The target is chloramphenicol acetyltransferase from Inhella, or possibly one domain of it: MDADAPYLPIDPAQGPRSRAFAFYREAERPRWGVTFPVELGALLTALPRWRERLPGLTAFVAYHHAVLRAANAVPALRQRLTPEGGAVEWRAVDATPTVLRADDSFAVARLVYAERLADFAGPALAAVAEALRPESPWGVRTAQTGELHMTTLPAVAFTHFTHARRGGFDDATPSLALGGFQREGERVHMAVNIEVHHALVDGVHVGRFAEALQGLLSEPERLWA

The starting design is a minibinder of 92 residues: SLIEKLKSVGFTEEDVKELKKLMKQYAKKYGEGDTTKEVAKKIRKIFEAKGVSSSTFEYVLQALMLIDGLSDKKIDKKIDEILEGVYKRMAN

Co-folded model of the target and the binder:
Amino acid sequence: MDADAPYLPIDPAQGPRSRAFAFYREAERPRWGVTFPVELGALLTALPRWRERLPGLTAFVAYHHAVLRAANAVPALRQRLTPEGGAVEWRAVDATPTVLRADDSFAVARLVYAERLADFAGPALAAVAEALRPESPWGVRTAQTGELHMTTLPAVAFTHFTHARRGGFDDATPSLALGGFQREGERVHMAVNIEVHHALVDGVHVGRFAEALQGLLSEPERLWA
Amino acid sequence: SLIEKLKSVGFTEEDVKELKKLMKQYAKKYGEGDTTKEVAKKIRKIFEAKGVSSSTFEYVLQALMLIDGLSDKKIDKKIDEILEGVYKRMAN
Repeated sequence: MDADAPYLPIDPAQGPRSRAFAFYREAERPRWGVTFPVELGALLTALPRWRERLPGLTAFVAYHHAVLRAANAVPALRQRLTPEGGAVEWRAVDATPTVLRADDSFAVARLVYAERLADFAGPALAAVAEALRPESPWGVRTAQTGELHMTTLPAVAFTHFTHARRGGFDDATPSLALGGFQREGERVHMAVNIEVHHALVDGVHVGRFAEALQGLLSEPERLWA
Repeated sequence: SLIEKLKSVGFTEEDVKELKKLMKQYAKKYGEGDTTKEVAKKIRKIFEAKGVSSSTFEYVLQALMLIDGLSDKKIDKKIDEILEGVYKRMAN
């Protein structure tokens, strides 16, 4: 086994979730999702101070880092199905938000995960800038690269969201949607939707993700550590 | 010129001045929530009056949320670039 491999095989069929894995691999509609609010006022308040060290840092990049950090802390959200019917677990997963271009097209910006915001922000800002250029090739989302599919709806304070589905019942890549900000005094709320494959992800895993994400947003200096 | 391009697709000089003001407010105040929502409504109203598609409006808001970290002068320059994109979407 290569200790530096980007993902390792796992065998859910031989573990405590073996029955759930088998059942949901056969399910006609194996994906499920939830929408929940987060509060990110503390993160937004910190941005002007952080820009002294990270010039050009945007709210978009900062909260995408928080989402990625929370997701990378939950092993089930790094797990993917294989075409052969097995599963793998990625050591880290990246974010692939869509961005809209001036030429009525869209592209995918790959935000490569780094644990610390200081290491994440520069490459993430550059990836967004590159994806927005009309001459650049737009990225392709694949299960082969260990990613979270992301979209942001800045004009919509949604309470429900459903994702367009790719082909194949075995696509286990989590899909997320992030809503617009809603201010309530000093607090700022944003809807988060996550859709996952039930063969790999249960309610407890989504609960851990939601808790980790809110914890980071409430104490945003932790993104530097 | 950007103004002549925008006039050719139906904007007045007054529309362009108001749009630049609103777009700058949106970009600078993005993280404040209610203020950006009210500004977004005003931008939408101008766009709807000129027959601008909802996809172009979405492009503008998304582009503005990506520049909240820039200085005033850089925001002004980015706003001109975003409005060039609006022109291209309307002319094509």

The site centres on a hydrophobic patch formed by target F60, V99, L100, V128, L132 and P154. Around it lie R51, R183 and a stretch from R101 to D104. The binder meets the patch with helix 4, while helices 2 and 5 and its loops reach the edges. All structures and binding outcomes here are computed predictions, and none comes from an assay. Each mutant is built on and compared with the baseline, the best design up to that point.

The first mutant combines Y30H, E32K, G33S and L66Q. Binder Y30 packs against target A59 and F181 and hydrogen-bonds to Y63, E32 makes a backbone hydrogen bond with target R183, G33 grazes F181 and R183, and L66 rests on F60, V128 and L132. In this variant, the predicted bond with the target is far weaker than in the baseline. No reliable pose emerges. Shrinking Y30 may remove an anchor, but the substitutions cannot be judged separately.

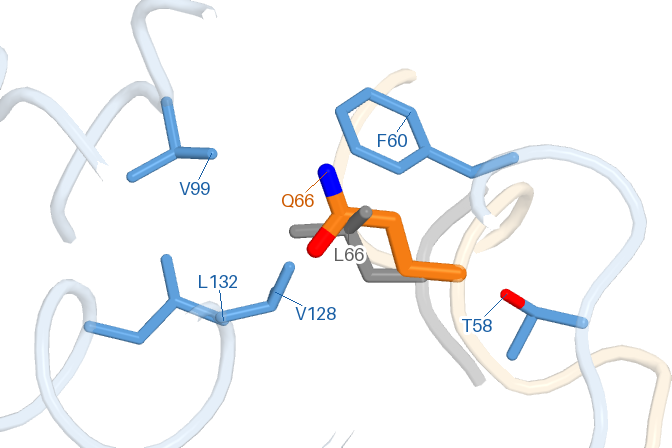
Binder L66Q near target F60, V128 and L132, with the old side chain in gray, the new one in orange and target residues in blue. The close-ups each come from a single predicted structure, whose polar contacts are dashed; the discussion ignores those that don't recur across predictions.

Consider M65Q with G85E. Binder M65 packs against target F60, T152 and P154, and G85 in helix 5 only brushes A102. The pair is predicted to worsen binding greatly, leaving the binder's placement uncertain. A polar amide may suit the greasy surface poorly, or glutamate may crowd a spot where glycine fits.

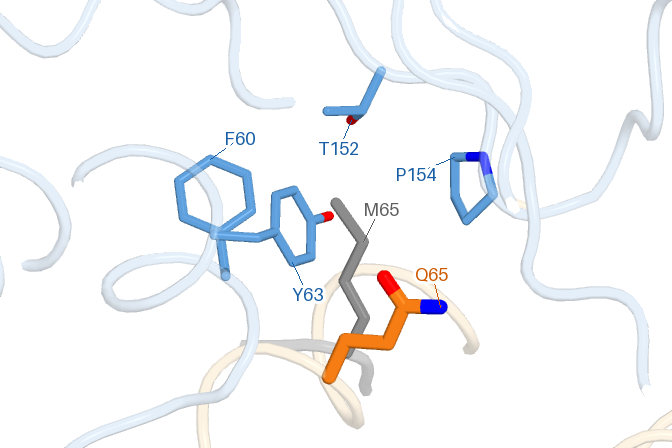
Binder M65Q beside target F60, T152 and P154.

Next come E58V, L61Q, L66Y and G69H. Binder L61 lies against target A155 and L66 against the hydrophobic patch, while E58 is just within reach of L100 and G69 of R51 and G56 to T58. Put simply, the set is expected to make the binder stick far less tightly. No dependable complex is available to explain this, though larger side chains at 66 and 69 could obstruct docking.

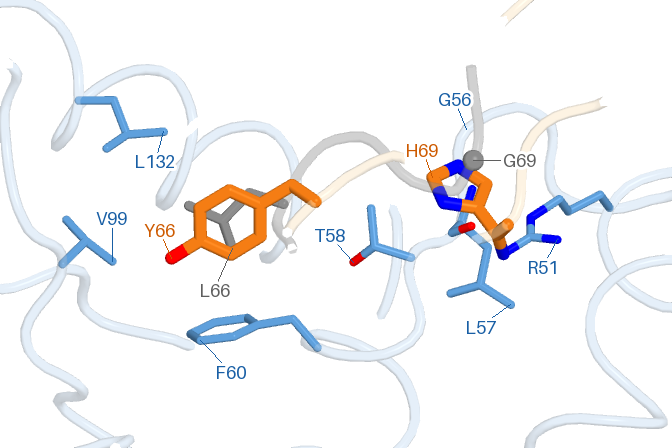
Binder L66Y and G69H near target R51, T58, F60 and L132.

T35D alters a binder loop residue with no steady target contact. In this variant, the modelled bond is stronger than in the baseline. D35 only grazes target R183, and the neighbouring binder D34 now forms a salt bridge with that arginine in place of packing on it. Extra negative charge near R183 may help, although the contacts explain little. T35D is carried forward.

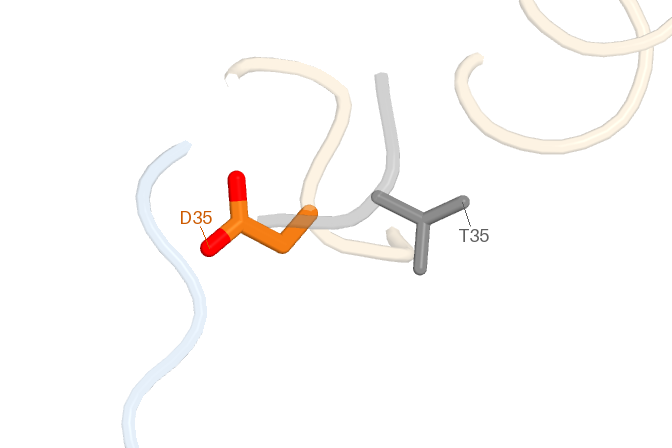
Binder T35D, with no target residue close enough to be drawn.

Consider D34F, M65I, L66Q and R89N together. Binder D34 holds that salt bridge, M65 and L66 cover the hydrophobic patch, and R89 pairs with target D104 and hydrogen-bonds to the backbone of R101 and A102. The combination greatly improves predicted binding and becomes the baseline. F34 packs on target R183, I65 on F60 and P154, and Q66 on F60 and V128, while N89 hydrogen-bonds to D104 and the A102 backbone. Binder Y30 gains contact with P154, and D68 loses its salt bridge to target R51. Close fit may matter more here than charge pairing, although no substitution is isolated. L66Q also occurs in the first mutant, so it is evidently tolerable in suitable company.

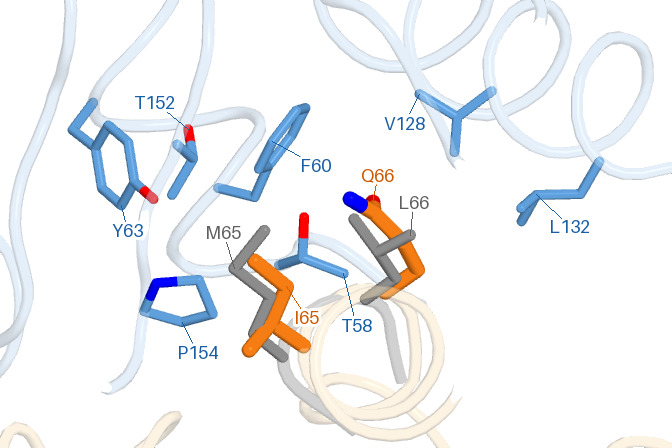
Binder M65I and L66Q against target F60, V128 and P154.

The next mutant carries Y59L and D68E. Binder Y59, in helix 4, packs along target L100, R101 and A102, and D68 rests on T58 and hydrogen-bonds to the A59 backbone. In short, the pair makes the binder stick much less tightly in the prediction. E68 keeps those contacts and adds a salt bridge to target R51, but L59 scarcely reaches L100 and L132, and binder N89 loses its bond to D104. Losing the broad ring at 59 probably outweighs the new ion pair.

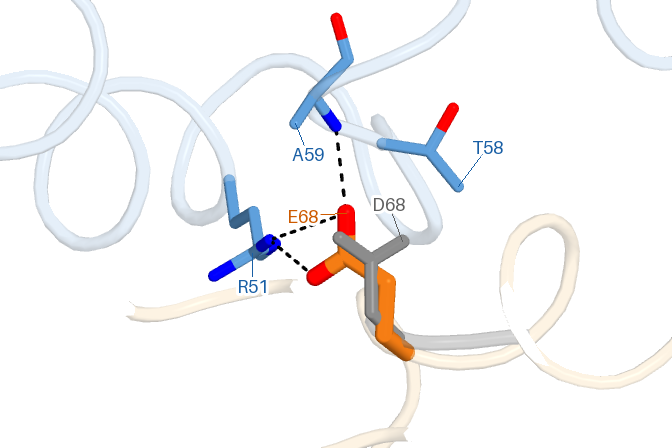
Binder D68E beside target R51, T58 and A59.

G33A, F34Q, T56W and L61M follow. Binder F34 packs on target R183, and the others make glancing contacts: G33 near L44, F181 and V188, T56 near A102 and D104, and L61 near P154 and A155. In this variant, the computed bond is far weaker than in the baseline, and no trustworthy pose is found. Removal of the ring at 34 and added bulk at 33 or 56 are all plausible causes.

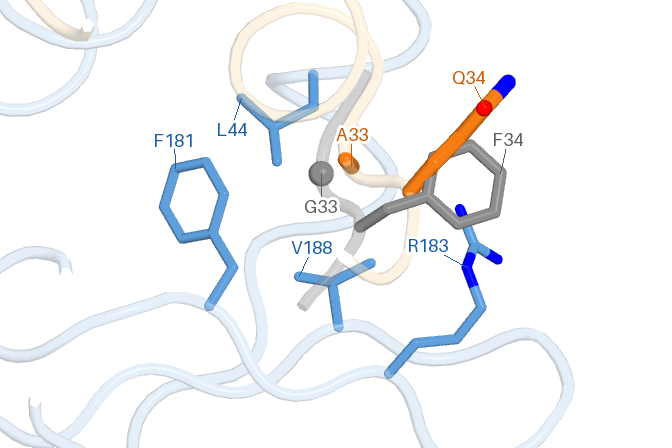
Binder G33A and F34Q near target L44, F181, R183 and V188.

Consider Y26F with Q62F. Binder Y26, in helix 2, lightly touches target P154 and A155, while Q62 packs on L100 and hydrogen-bonds to the T152 backbone. The pair is predicted to improve binding, and both are kept. F26 settles on P154, and F62 lies against F60, V99 and L132. Binder Y59 also gains target L132, and binder S53 bonds to D104. Fuller burial of the hydrophobic patch probably repays the lost hydrogen bond, though the share of each phenylalanine is unknown.

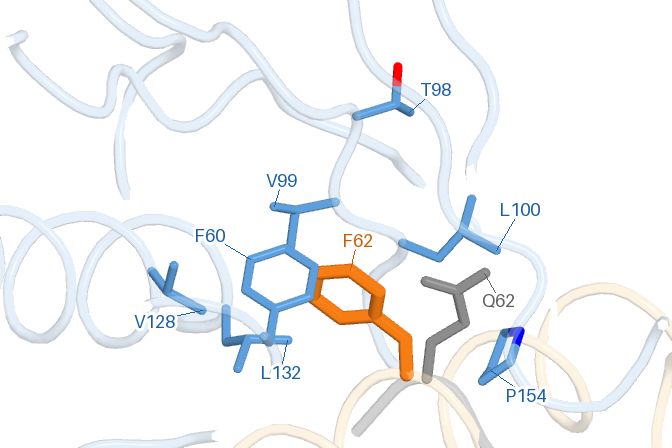
Binder Q62F among target F60, V99, L100 and L132.

Y59F removes the hydroxyl from the binder ring that covers target L100, R101, A102 and L132. Put simply, the binder is expected to stick about as tightly as before. F59 packs on the same residues, which suggests that the ring does the work and the hydroxyl is dispensable. The baseline retains tyrosine.

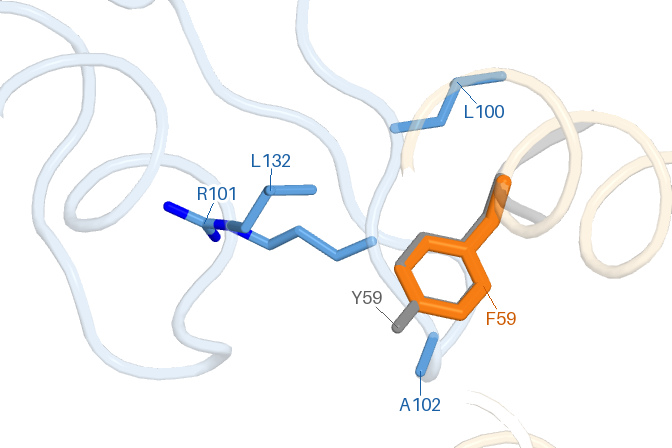
Binder Y59F against target L100, R101, A102 and L132.

Another mutant joins F34V, D35E, L61F and N89H. Binder F34 lies on target R183, D35 skims F181 and Q182, L61 skims P154 and A155, and N89 bonds to A102 and D104. In this variant, the predicted bond is much weaker than in the baseline. V34 hardly reaches R183, although E35 packs on Q182 and R183, and F61 on A155. H89 sits against A102 to D104 without hydrogen bonding, and binder S53 and T56 lose their bonds to D104. The new packing seems a poor exchange for that polar network and the ring at 34.

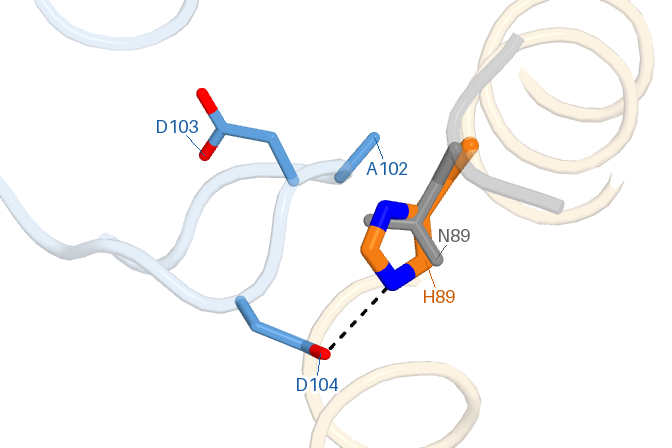
Binder N89H beside target A102, D103 and D104.

Consider Y59R with Q66N, where binder Y59 spans target L100 to A102 and L132, and Q66 rests on F60 and V128. These substitutions sharply worsen modelled binding. N66 keeps the same partners, whereas R59 leaves L100 and L132 to form a salt bridge with D104 and hydrogen bonds to the nearby backbone. Binder S53 and T56 release D104, and D68 regains target R51. The arginine probably uncovers hydrophobic surface while competing for an aspartate that already has partners.

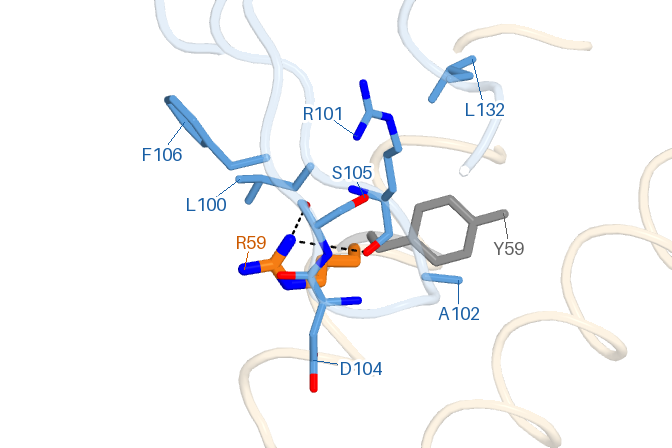
Binder Y59R near target L100, R101, D104 and L132.

F34W, D35L, T36E and K37Y rebuild the binder's loop and the start of helix 3. F34 packs on target R183, T36 hydrogen-bonds to the P154 backbone, and D35 and K37 touch the target only lightly. Taken together, they are predicted to make the binder stick less tightly. W34 still covers R183, L35 packs on A155 and G180, Y37 bonds to the A157 backbone, and binder D68 pairs with R51. E36, however, has no stable contact, so the cost may lie in losing threonine's short-range hydrogen bond, or the previously helpful D35.

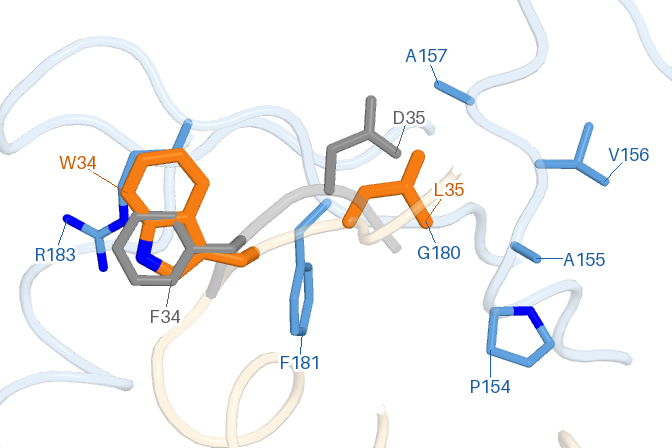
Binder D35L and F34W near target A155, G180 and R183.

Next are E32Q, Y59M, G69F and V86A. Binder E32 makes a backbone hydrogen bond with target R183, Y59 covers L100 and its neighbours, G69 grazes R51 and the loop beyond it, and V86 has no steady target contact. In this variant, the computed bond is far weaker than in the baseline. Q32 preserves its hydrogen bond and F69 packs on R51, but neither M59 nor A86 holds a contact. Binder S53 and T56 lose target D104, and N89 loses the A102 backbone. A flexible chain at 59 seems unable to replace the ring, although the other substitutions may contribute.

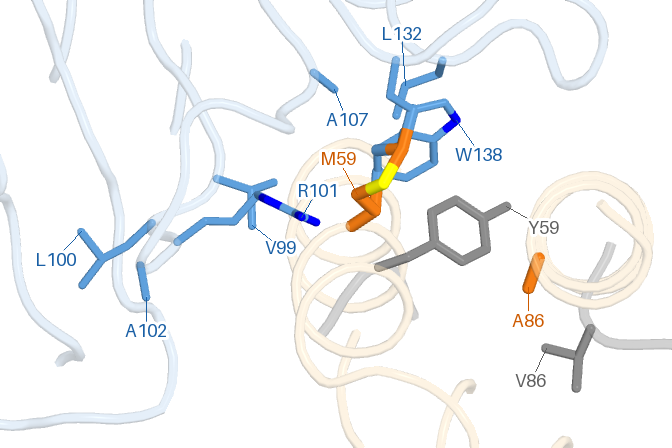
Binder Y59M and V86A near target L100, R101, A102 and L132.

Consider I65H, at the binder position that packs on target F60 and P154. It is predicted to worsen binding. H65 keeps both partners and adds a hydrogen bond to T152, and binder D68 pairs with R51, but S53 loses D104 and Y59 loses L132. The polar ring may be costly to bury and may shift helix 4, in keeping with the earlier mutant containing M65Q.

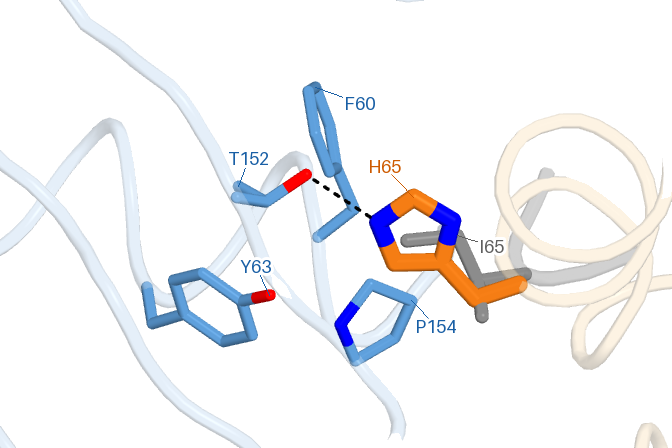
Binder I65H beside target F60, T152 and P154.

F26L replaces the binder ring that packs on target P154. Put simply, it is expected to make the binder stick far less tightly. No convincing pose remains. Leucine is also hydrophobic, so the size and flat face of the ring probably matter, either against the proline or in supporting the binder's own fold.

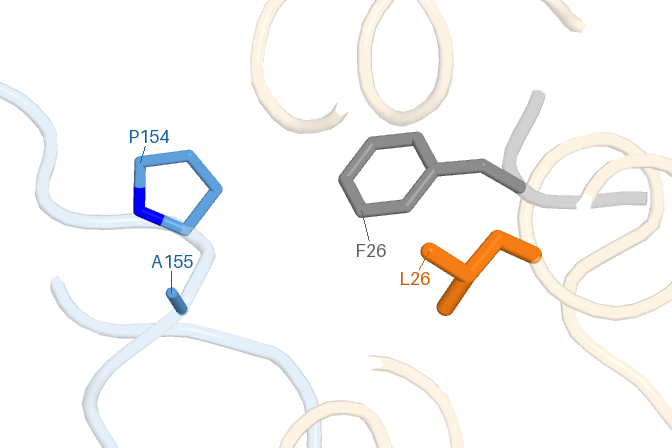
Binder F26L near target P154 and A155.

The best design overall carries Y26F, D34F, T35D, Q62F, M65I, L66Q and R89N. It is predicted to bind far better than the starting design, with a confidently modelled interface.

Its sequence is: SLIEKLKSVGFTEEDVKELKKLMKQFAKKYGEGFDTKEVAKKIRKIFEAKGVSSSTFEYVLFALIQIDGLSDKKIDKKIDEILEGVYKNMAN

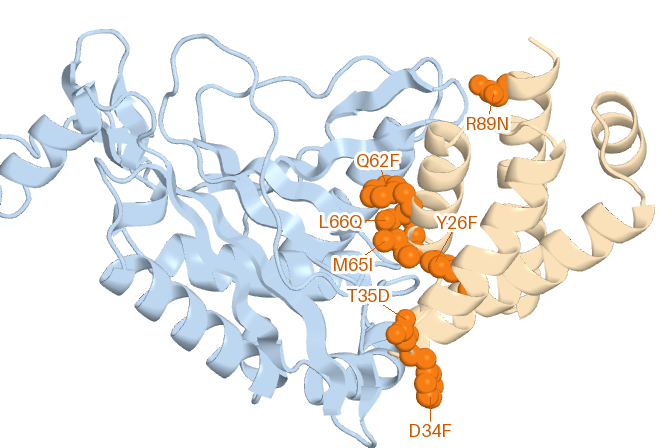
The final complex, with the target in pale blue, the binder in pale orange and side chains that differ from the start as orange spheres.

For this target, the predictions favor aromatic rings over the nonpolar surface: phenylalanine at binder position 26 against target P154, tyrosine or phenylalanine at 59 along L100 to A102 and L132, and phenylalanine at 62 against F60, V99 and L132. Position 65 suits a nonpolar side chain such as isoleucine, while 66 accepts glutamine. At the edges, the favored design has binder Y30 against target Y63 and F181, a ring at 34 on R183, and aspartate at 35. Small polar residues complete the interface, with binder T36 and D68 bonding to the target backbone and S53, S55, T56 and N89 gathering around target D104. The predictions disfavor nonaromatic replacements at 26 and 59, polar residues at 65, and changes that disturb the bonds to D104. New salt bridges to R51 or D104 do not appear to compensate for lost packing.